# A nanobody against a DUF4177 domain-containing protein

The target was a DUF4177 domain-containing protein from Geodermatophilaceae, and the sequence used may represent a single domain. The site lay mainly across its β-strands and took in part of a loop. All structures and binding outcomes described here were computed, not measured.

Target sequence: MPTWEYASVITANDAESQRAGVSVKLPGGQSERQQGDTSSVLNKLGSEGWELVSYHSSGSGSWGFEQFWLKRQTGA

Starting nanobody: EVQLVESGGGLVQAGESLRLSCAASGSIADYIEVGWYRQPPGKQREGVAAIFGEVFKYYAESVKGRFAISKANAKNTVYLQMNSLRPEDTAVYYCKVTRGFREYWGQGTQVTVSS

Predicted starting complex, target first:
């Protein structure tokens, strides 16, 4: 029976200062800042077997965020 | 449901410091946003400082270098250290957290800075 583990990707941006960032949290790990843009981070996770399963975005004032949830099969 | 309670507001003179606390009724680890907003008299609510994705701290330009946000996940508490306070910082300060598509707001604490 397949079992699943989950990771999240959070992006954050500030439109006023034009800053943006991407963080990843893997199972059992802490949130870690990533280098590169959102697409490159997702493609790297994809190459490691992660599949995107949900997306959410929101914002307040000049600040915005996105949350991606990904899953990966852990066993057979 | 998360309940948020702010404390630490009050009346201070310009140049003084205050530390705001926001106690959450549950875990604040792994929230998308944990932050502080304020509503000055007669103005719209505005962002002050926030932590996104546990690692990104953003500040309003008017408070950079004077205010610092932090959180203690083990205590389910968010802090705002406010240094070098100015009369323009007078506002009701609100704690906010975002989990998924839901936002939770505190009732607010008044900060008044006299010249």
């Amino acid at each position: 029976m397949p079992t699943w583990e989950y990771a999240s990707v959070i992006t954050a941006n500030d439109a006023e200062s034009q800053r943006a960032g991407v963080s990843v949290k893997l199972p059992g790990g802490q949130s870690e800042r990533q280098q590169g843009d959102t697409s490159s981070v997702l493609n790297k996770l994809g190459s490691e077997g992660w599949e995107l399963v949900s997306y959410h975005s929101s914002g307040s004032g000049s600040w915005g965020f996105e949350q991606f949830w990904l899953k990966r099969q852990t066993g057979a | 449901e998360v309940q948020l309670v702010e404390s630490g507001g009050g009346l201070v003179q310009a140049g003084e410091s205050l530390r705001l606390s926001c106690a959450a009724s549950g875990s604040i680890a792994d929230y998308i946003e944990v932050g502080w907003y304020r509503q000055p008299p007669g103005k719209q609510r505005e962002g002050v400082a926030a932590i996104f994705g546990e690692v990104f701290k953003y500040y309003a330009e008017s408070v950079k270098g004077r205010f610092a946000i932090s959180k203690a996940n083990a205590k389910n508490t968010v802090y705002l250290q406010m240094n070098s306070l100015r009369p323009e910082d007078t506002a009701v300060y609100y704690c906010k957290v975002t989990r998924g598509f839901r936002e939770y707001w505190g009732q607010g604490t008044q900060v008044t800075v006299s010249s």

Residues were numbered sequentially along each chain, not by an antibody scheme. Every substitution was made in the nanobody, and each design was built on and compared with the baseline, the best design up to that point.

Design 1. F52L and F56Y in CDR2 were combined with G100Y and F101M in CDR3. F52 had touched the target's A12, W63 and F65, and F56 its A12, G21, V22, S23 and R33, while G100 and F101 met its H56. Predicted binding was weaker. Y56 hydrogen-bonded to the target's V22 backbone but left S23, and Y100 exchanged a backbone hydrogen bond to H56 for contact with the target's W69. Either loss may have contributed.

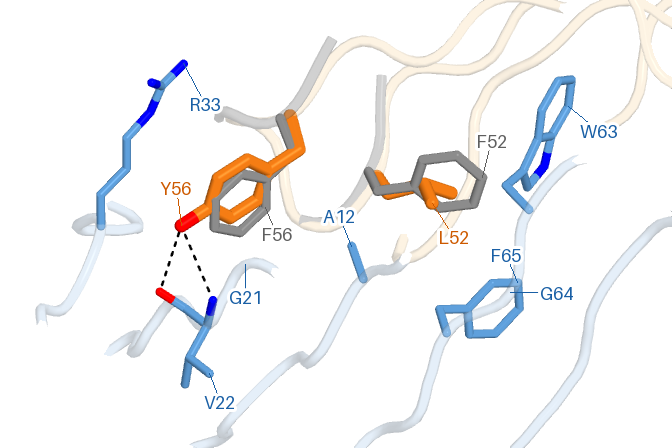
F56Y and F52L near target A12, V22, R33, W63 and F65, with old side chains in gray, new ones in orange and target residues in blue. Throughout, dashed lines are the polar contacts of just the one model drawn; the text goes by what most predictions agree on, which may be fewer bonds.

Design 2. F52Y, G53F and F56V all fell in CDR2, where the two phenylalanines flanked the target's A12 and G53 grazed its I10, S23 and S31. Predicted binding was far weaker, and the nanobody could not be placed reliably. Crowding at position 53 or a buried hydroxyl at 52 was plausible, but no contacts were available to tell.

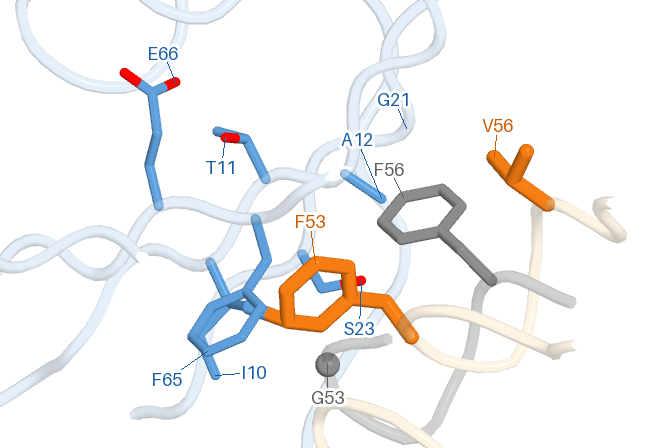
F56V and G53F near target I10, A12, G21 and S23.

Design 3. I32F, A50V, F52L and Y59H were made together. I32 in CDR1 had rested against the target's I10, F65 and Q67; A50 and F52 touched its W63, which Y59 only brushed. The result was weaker predicted binding. F32 additionally reached the target's H56, but L52 and framework Y37 lost W63, and the nanobody's T98 lost F65. Extra bulk may have shifted the fit around these two target rings.

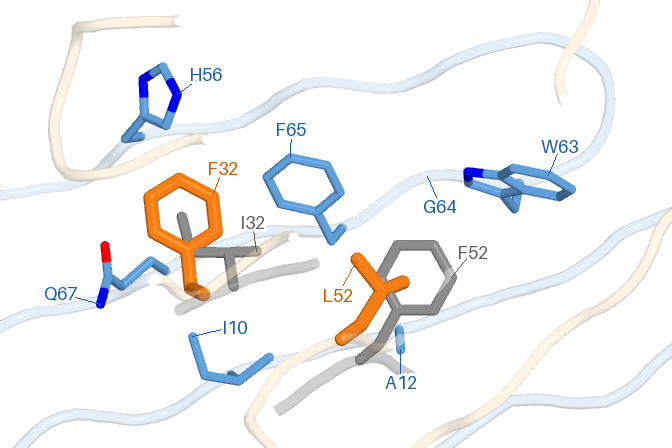
I32F and F52L near target I10, H56, W63, F65 and Q67.

Design 4. I32Y alone replaced the side chain lying against the target's I10, F65 and Q67. Predicted binding became far weaker, with no dependable model of the complex. A long, hydroxyl-tipped ring probably fitted poorly into space that had accommodated a compact aliphatic group.

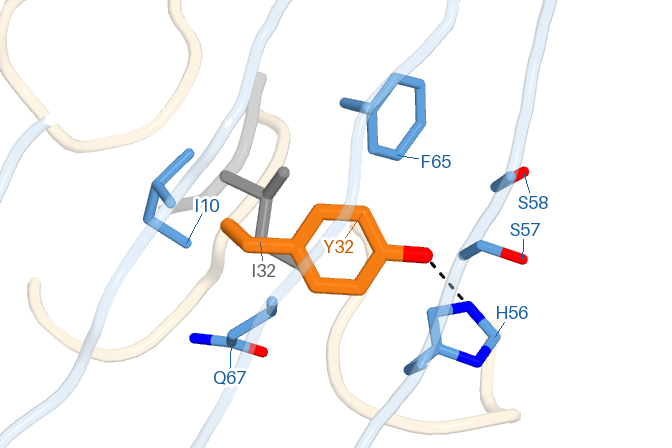
I32Y near target I10, H56, F65 and Q67.

Design 5. D30E lengthened an acidic CDR1 residue that touched the target's K25. Predicted binding was essentially unchanged, and the baseline stood. E30 did form a salt bridge with K25, but such pairs often yield little at a protein surface, where water competes for both charges.

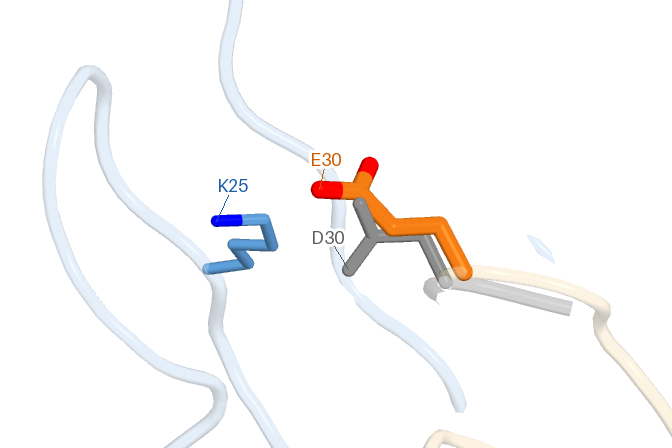
D30E beside target K25.

Design 6. Y58F removed the hydroxyl from a CDR2 tyrosine that hydrogen-bonded to the target's A12 backbone and lay against A12, N13, D14 and W63. Predicted binding was stronger, and this design became the baseline. F58 gave up the hydrogen bond, kept all those neighbors and added the target's R19. The bond had perhaps not repaid the cost of stripping water from the hydroxyl, or the plain ring simply seated better.

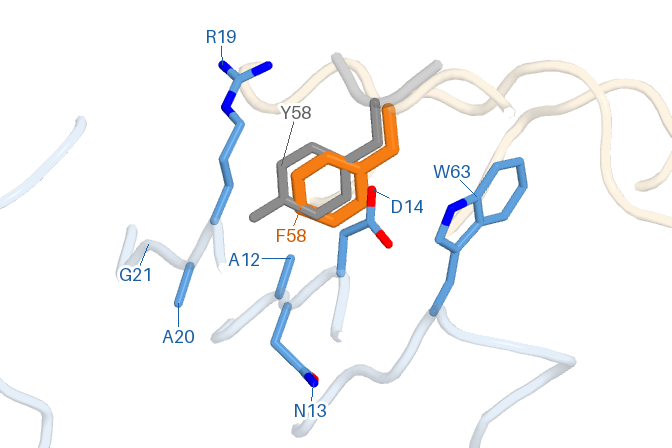
Y58F among target A12, N13, D14, R19 and W63.

Design 7. D30L, F52L and G100V altered residues touching, respectively, the target's K25, its A12, W63 and F65, and its H56. There was no appreciable change in predicted binding, and none was kept. L30 left K25 and L52 left F65, while V100 leaned on H56 and framework Y37 gained a hydrogen bond to the target's S60. Gains and losses may have cancelled.

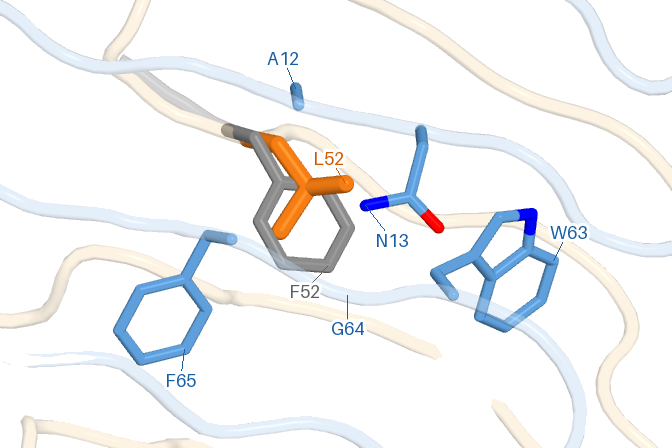
F52L near target A12, W63 and F65.

Design 8. F101R exchanged a CDR3 ring lying against the target's H56 for a long, charged side chain. Predicted binding stayed level, so the baseline was retained. R101 maintained the contact and added a hydrogen bond to H56, suggesting that this position did not require an aromatic residue.

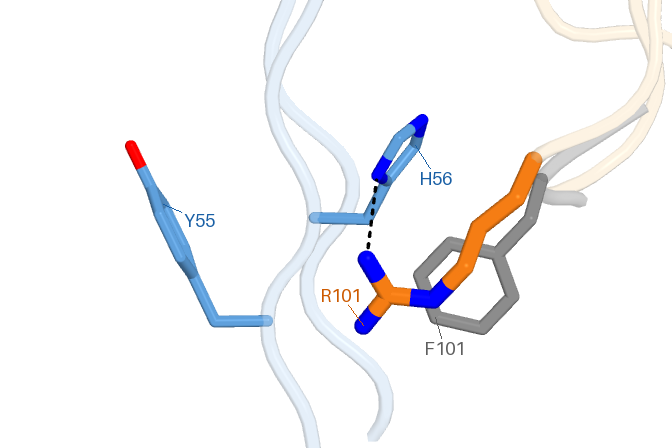
F101R near target Y55 and H56.

Design 9. E33W, A50V, G53N and Y59M involved mostly marginal contacts. A50 touched the target's W63, E33 and Y59 skimmed the same ring, and G53 lay just within reach of the target's I10, S23 and S31. The combination gave far weaker predicted binding and no trustworthy binding geometry. Light contact need not mean spare room, and the enlarged residues may have collided with the target.

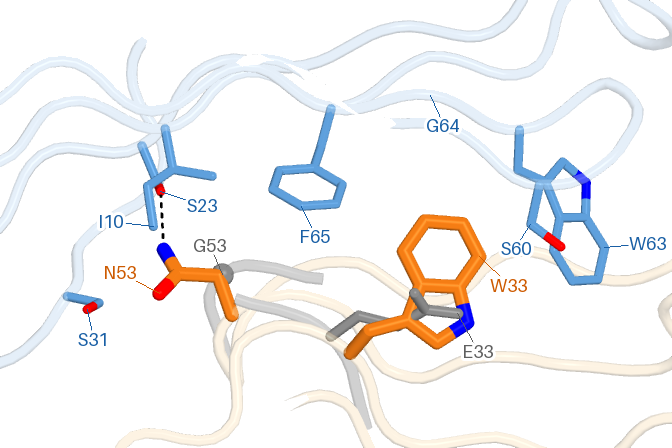
G53N and E33W near target I10, S23, W63 and F65.

Design 10. G53A and F56I were joined by F101R. G53 had grazed the target's I10, F56 had spanned its A12, G21, V22, S23 and R33, and F101 had touched its H56. Predicted binding was far stronger, and all three substitutions entered the baseline. A53 now sat against I10, I56 kept the old neighbors except S23, and R101 stayed on H56. Because F101R alone had been neutral, the CDR2 pair was the likelier source, perhaps through a methyl group filling a small gap and a branched side chain fitting the strands more closely. Their separate shares were unknown.

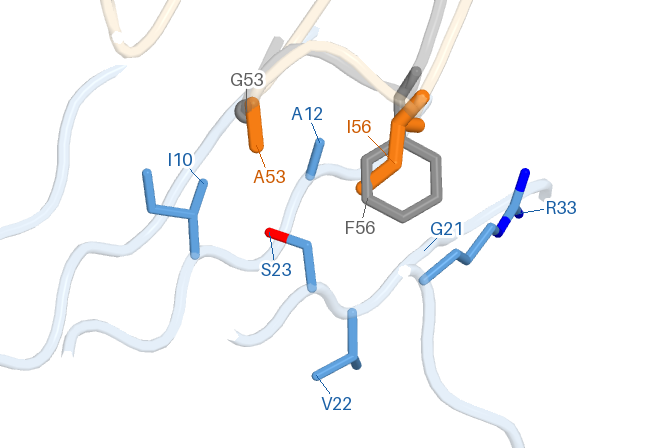
F56I and G53A near target I10, A12, G21, V22 and R33.

Design 11. F58L replaced the ring lying among the target's A12, N13, D14, R19 and W63. Predicted binding weakened. L58 retained only W63, and elsewhere the nanobody's I32 lost the target's I10 and Q67. Leucine, though hydrophobic, apparently lacked the reach and flat face to fill this position.

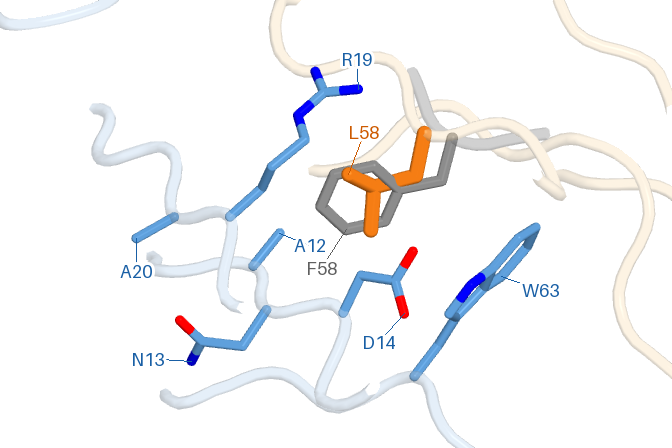
F58L among target A12, N13, D14, R19 and W63.

Design 12. A29K and Y31A in CDR1 accompanied T98V and R102S in CDR3. Of the original residues, only T98 had a consistent partner, the target's F65. Stronger predicted binding made this the new baseline. V98 stayed against F65, the other three still had no lasting contact, and the nanobody's F52 lost the target's W63. A methyl in place of a hydroxyl may have suited the F65 ring, but indirect effects on loop shape were also possible.

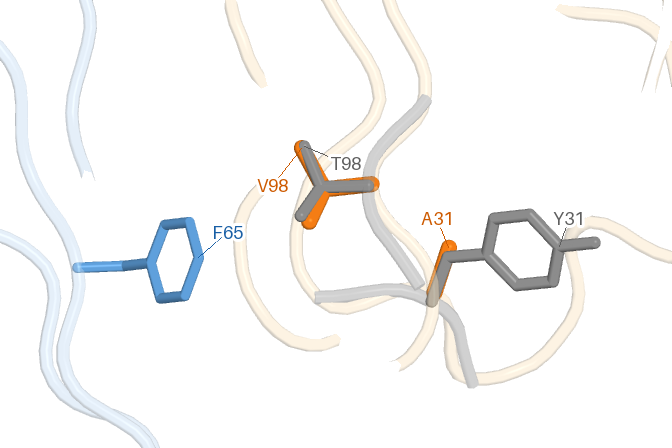
T98V and Y31A, with target F65.

Design 13. A50S, A53Y, F58L and V98R changed residues touching, in turn, the target's W63, its I10, its patch around A12 and R19, and its F65. Predicted binding proved far weaker. Y53 and R98 made hydrogen bonds to the target's S8 and H56, but L58 lost D14 and R19, and the nanobody's I56 lost the target's R33. F58L had already been unfavorable alone, and polar groups at nonpolar contacts probably added to the cost.

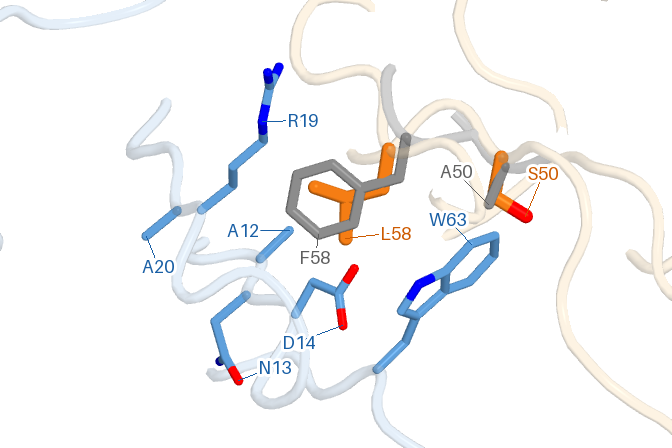
F58L and A50S near target A12, N13, R19 and W63.

Design 14. F58W enlarged the ring that contacted the target's A12, N13, D14, R19 and W63. The prediction was for far weaker binding. W58 touched only R19, as though the indole was too large to settle where the phenyl ring had been.

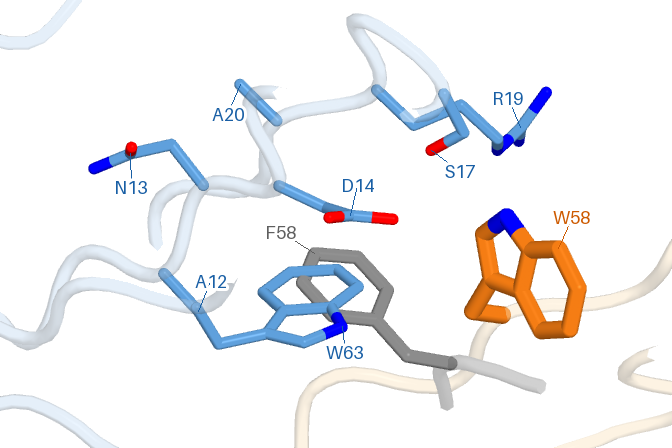
F58W near target A12, N13, D14, R19 and W63.

Design 15. A31M, I32V and E103D were combined. A31 had no regular partner, I32 touched the target's I10, F65 and Q67, and E103 skimmed its S58 and S60. Predicted binding hardly moved, and the baseline was kept. V32 lost Q67 but held I10 and F65, while M31 and D103 stayed clear of the target. The hydrophobic contacts thus seemed the important ones at position 32.

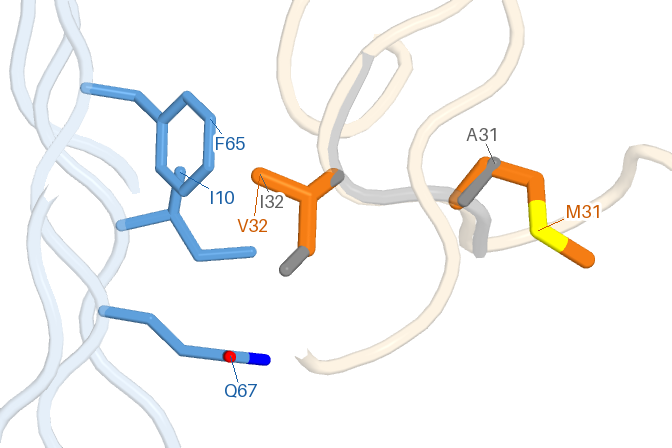
I32V and A31M, with target I10, F65 and Q67.

Design 16. V55W, V98L and G100L each added bulk. V55 had touched the target's S31 and R33, V98 its F65, and G100, faintly, its H56. Predicted binding came out far weaker. W55 left S31 for the target's V22 and S23, hydrogen-bonding to the latter, while the nanobody's I32, Y37 and I56 lost the target's I10, S60 and V22, respectively. Such scattered losses suggested that the whole nanobody had been nudged out of position.

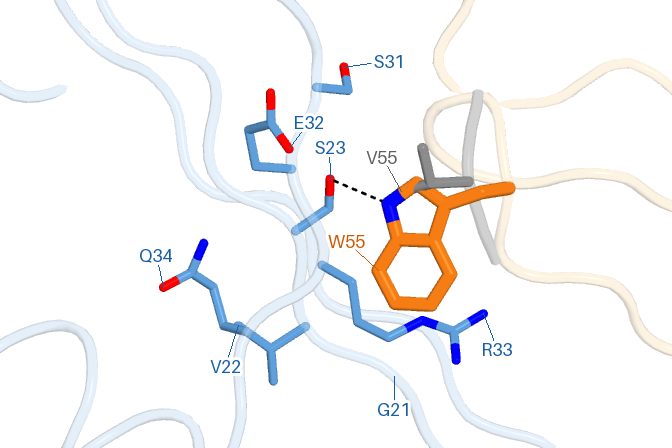
V55W near target V22, S23, S31 and R33.

Design 17. A53M, F58Y and G100M lengthened the residue on the target's I10, restored the hydroxyl near its A12 and replaced the glycine close to its H56. Far weaker binding was predicted, and the arrangement of the complex was uncertain. Tyrosine at 58 had earlier supported a defined interface, so the methionines, perhaps by crowding, were probably involved as well.

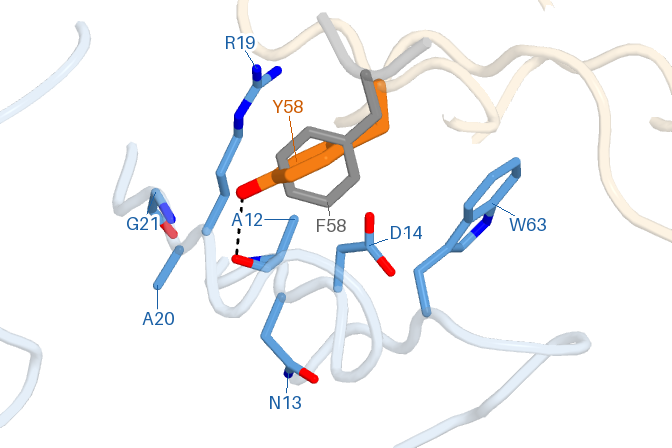
F58Y near target A12, N13, D14, R19 and W63.

Design 18. F52H placed a smaller, polar ring where phenylalanine touched the target's A12 and F65. Predicted binding was far weaker. H52 kept both neighbors, and the nanobody's G100 even gained a backbone hydrogen bond to the target's Q67, so the contacts did not explain the result. Burying imidazole nitrogens in nonpolar surroundings was a likely penalty.

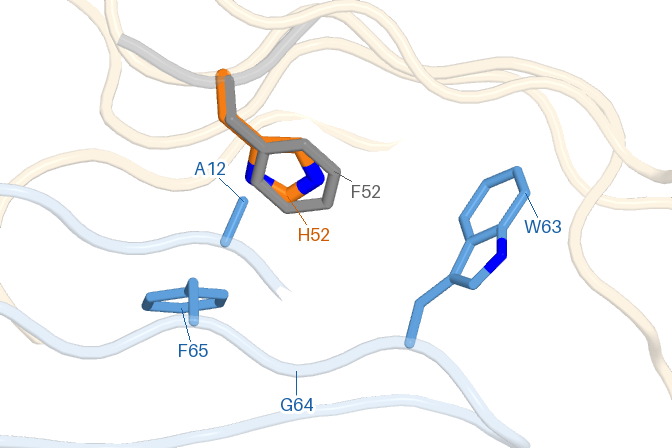
F52H near target A12, W63 and F65.

Design 12 was the best overall, with a confidently modelled interface and far stronger predicted binding than the starting nanobody. It carried A29K, Y31A, G53A, F56I, Y58F, T98V, F101R and R102S.

Final nanobody: EVQLVESGGGLVQAGESLRLSCAASGSIKDAIEVGWYRQPPGKQREGVAAIFAEVIKFYAESVKGRFAISKANAKNTVYLQMNSLRPEDTAVYYCKVVRGRSEYWGQGTQVTVSS

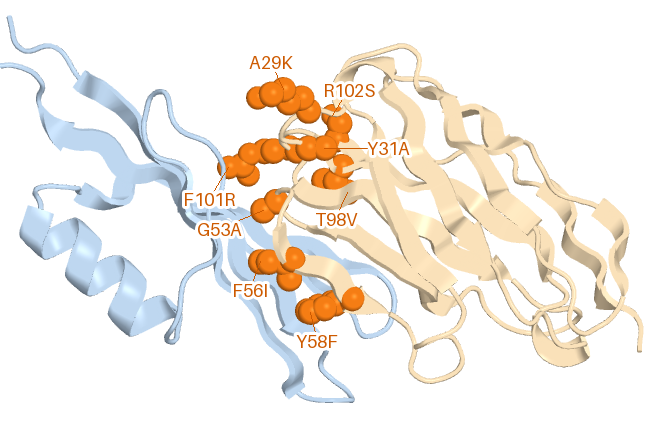
The final complex, with the target in pale blue, the nanobody in pale orange and side chains that differ from the start as orange spheres.

The predictions favored closely fitted nonpolar side chains, chiefly from CDR2, against the target's I10, A12, W63 and F65. The clearest preference was for phenylalanine at nanobody position 58, over tyrosine, leucine and tryptophan. Position 52 favored a hydrophobic residue over histidine, and position 32 suited a compact, branched side chain against the target's I10 and F65. Alanine at 53, isoleucine at 56 and valine at 98 belonged to favorable combinations, although none was tested alone. Positions 30 and 101, facing the target's K25 and H56, were more permissive.

The predictions argued against polar rings at nanobody positions 32 and 52 and, less directly, against anything larger than alanine at 53 or added bulk at 55 and 98. They did not reliably reward extra hydrogen bonds or a salt bridge. On this surface they favored a side chain of the right size and shape over one that merely offered another polar contact.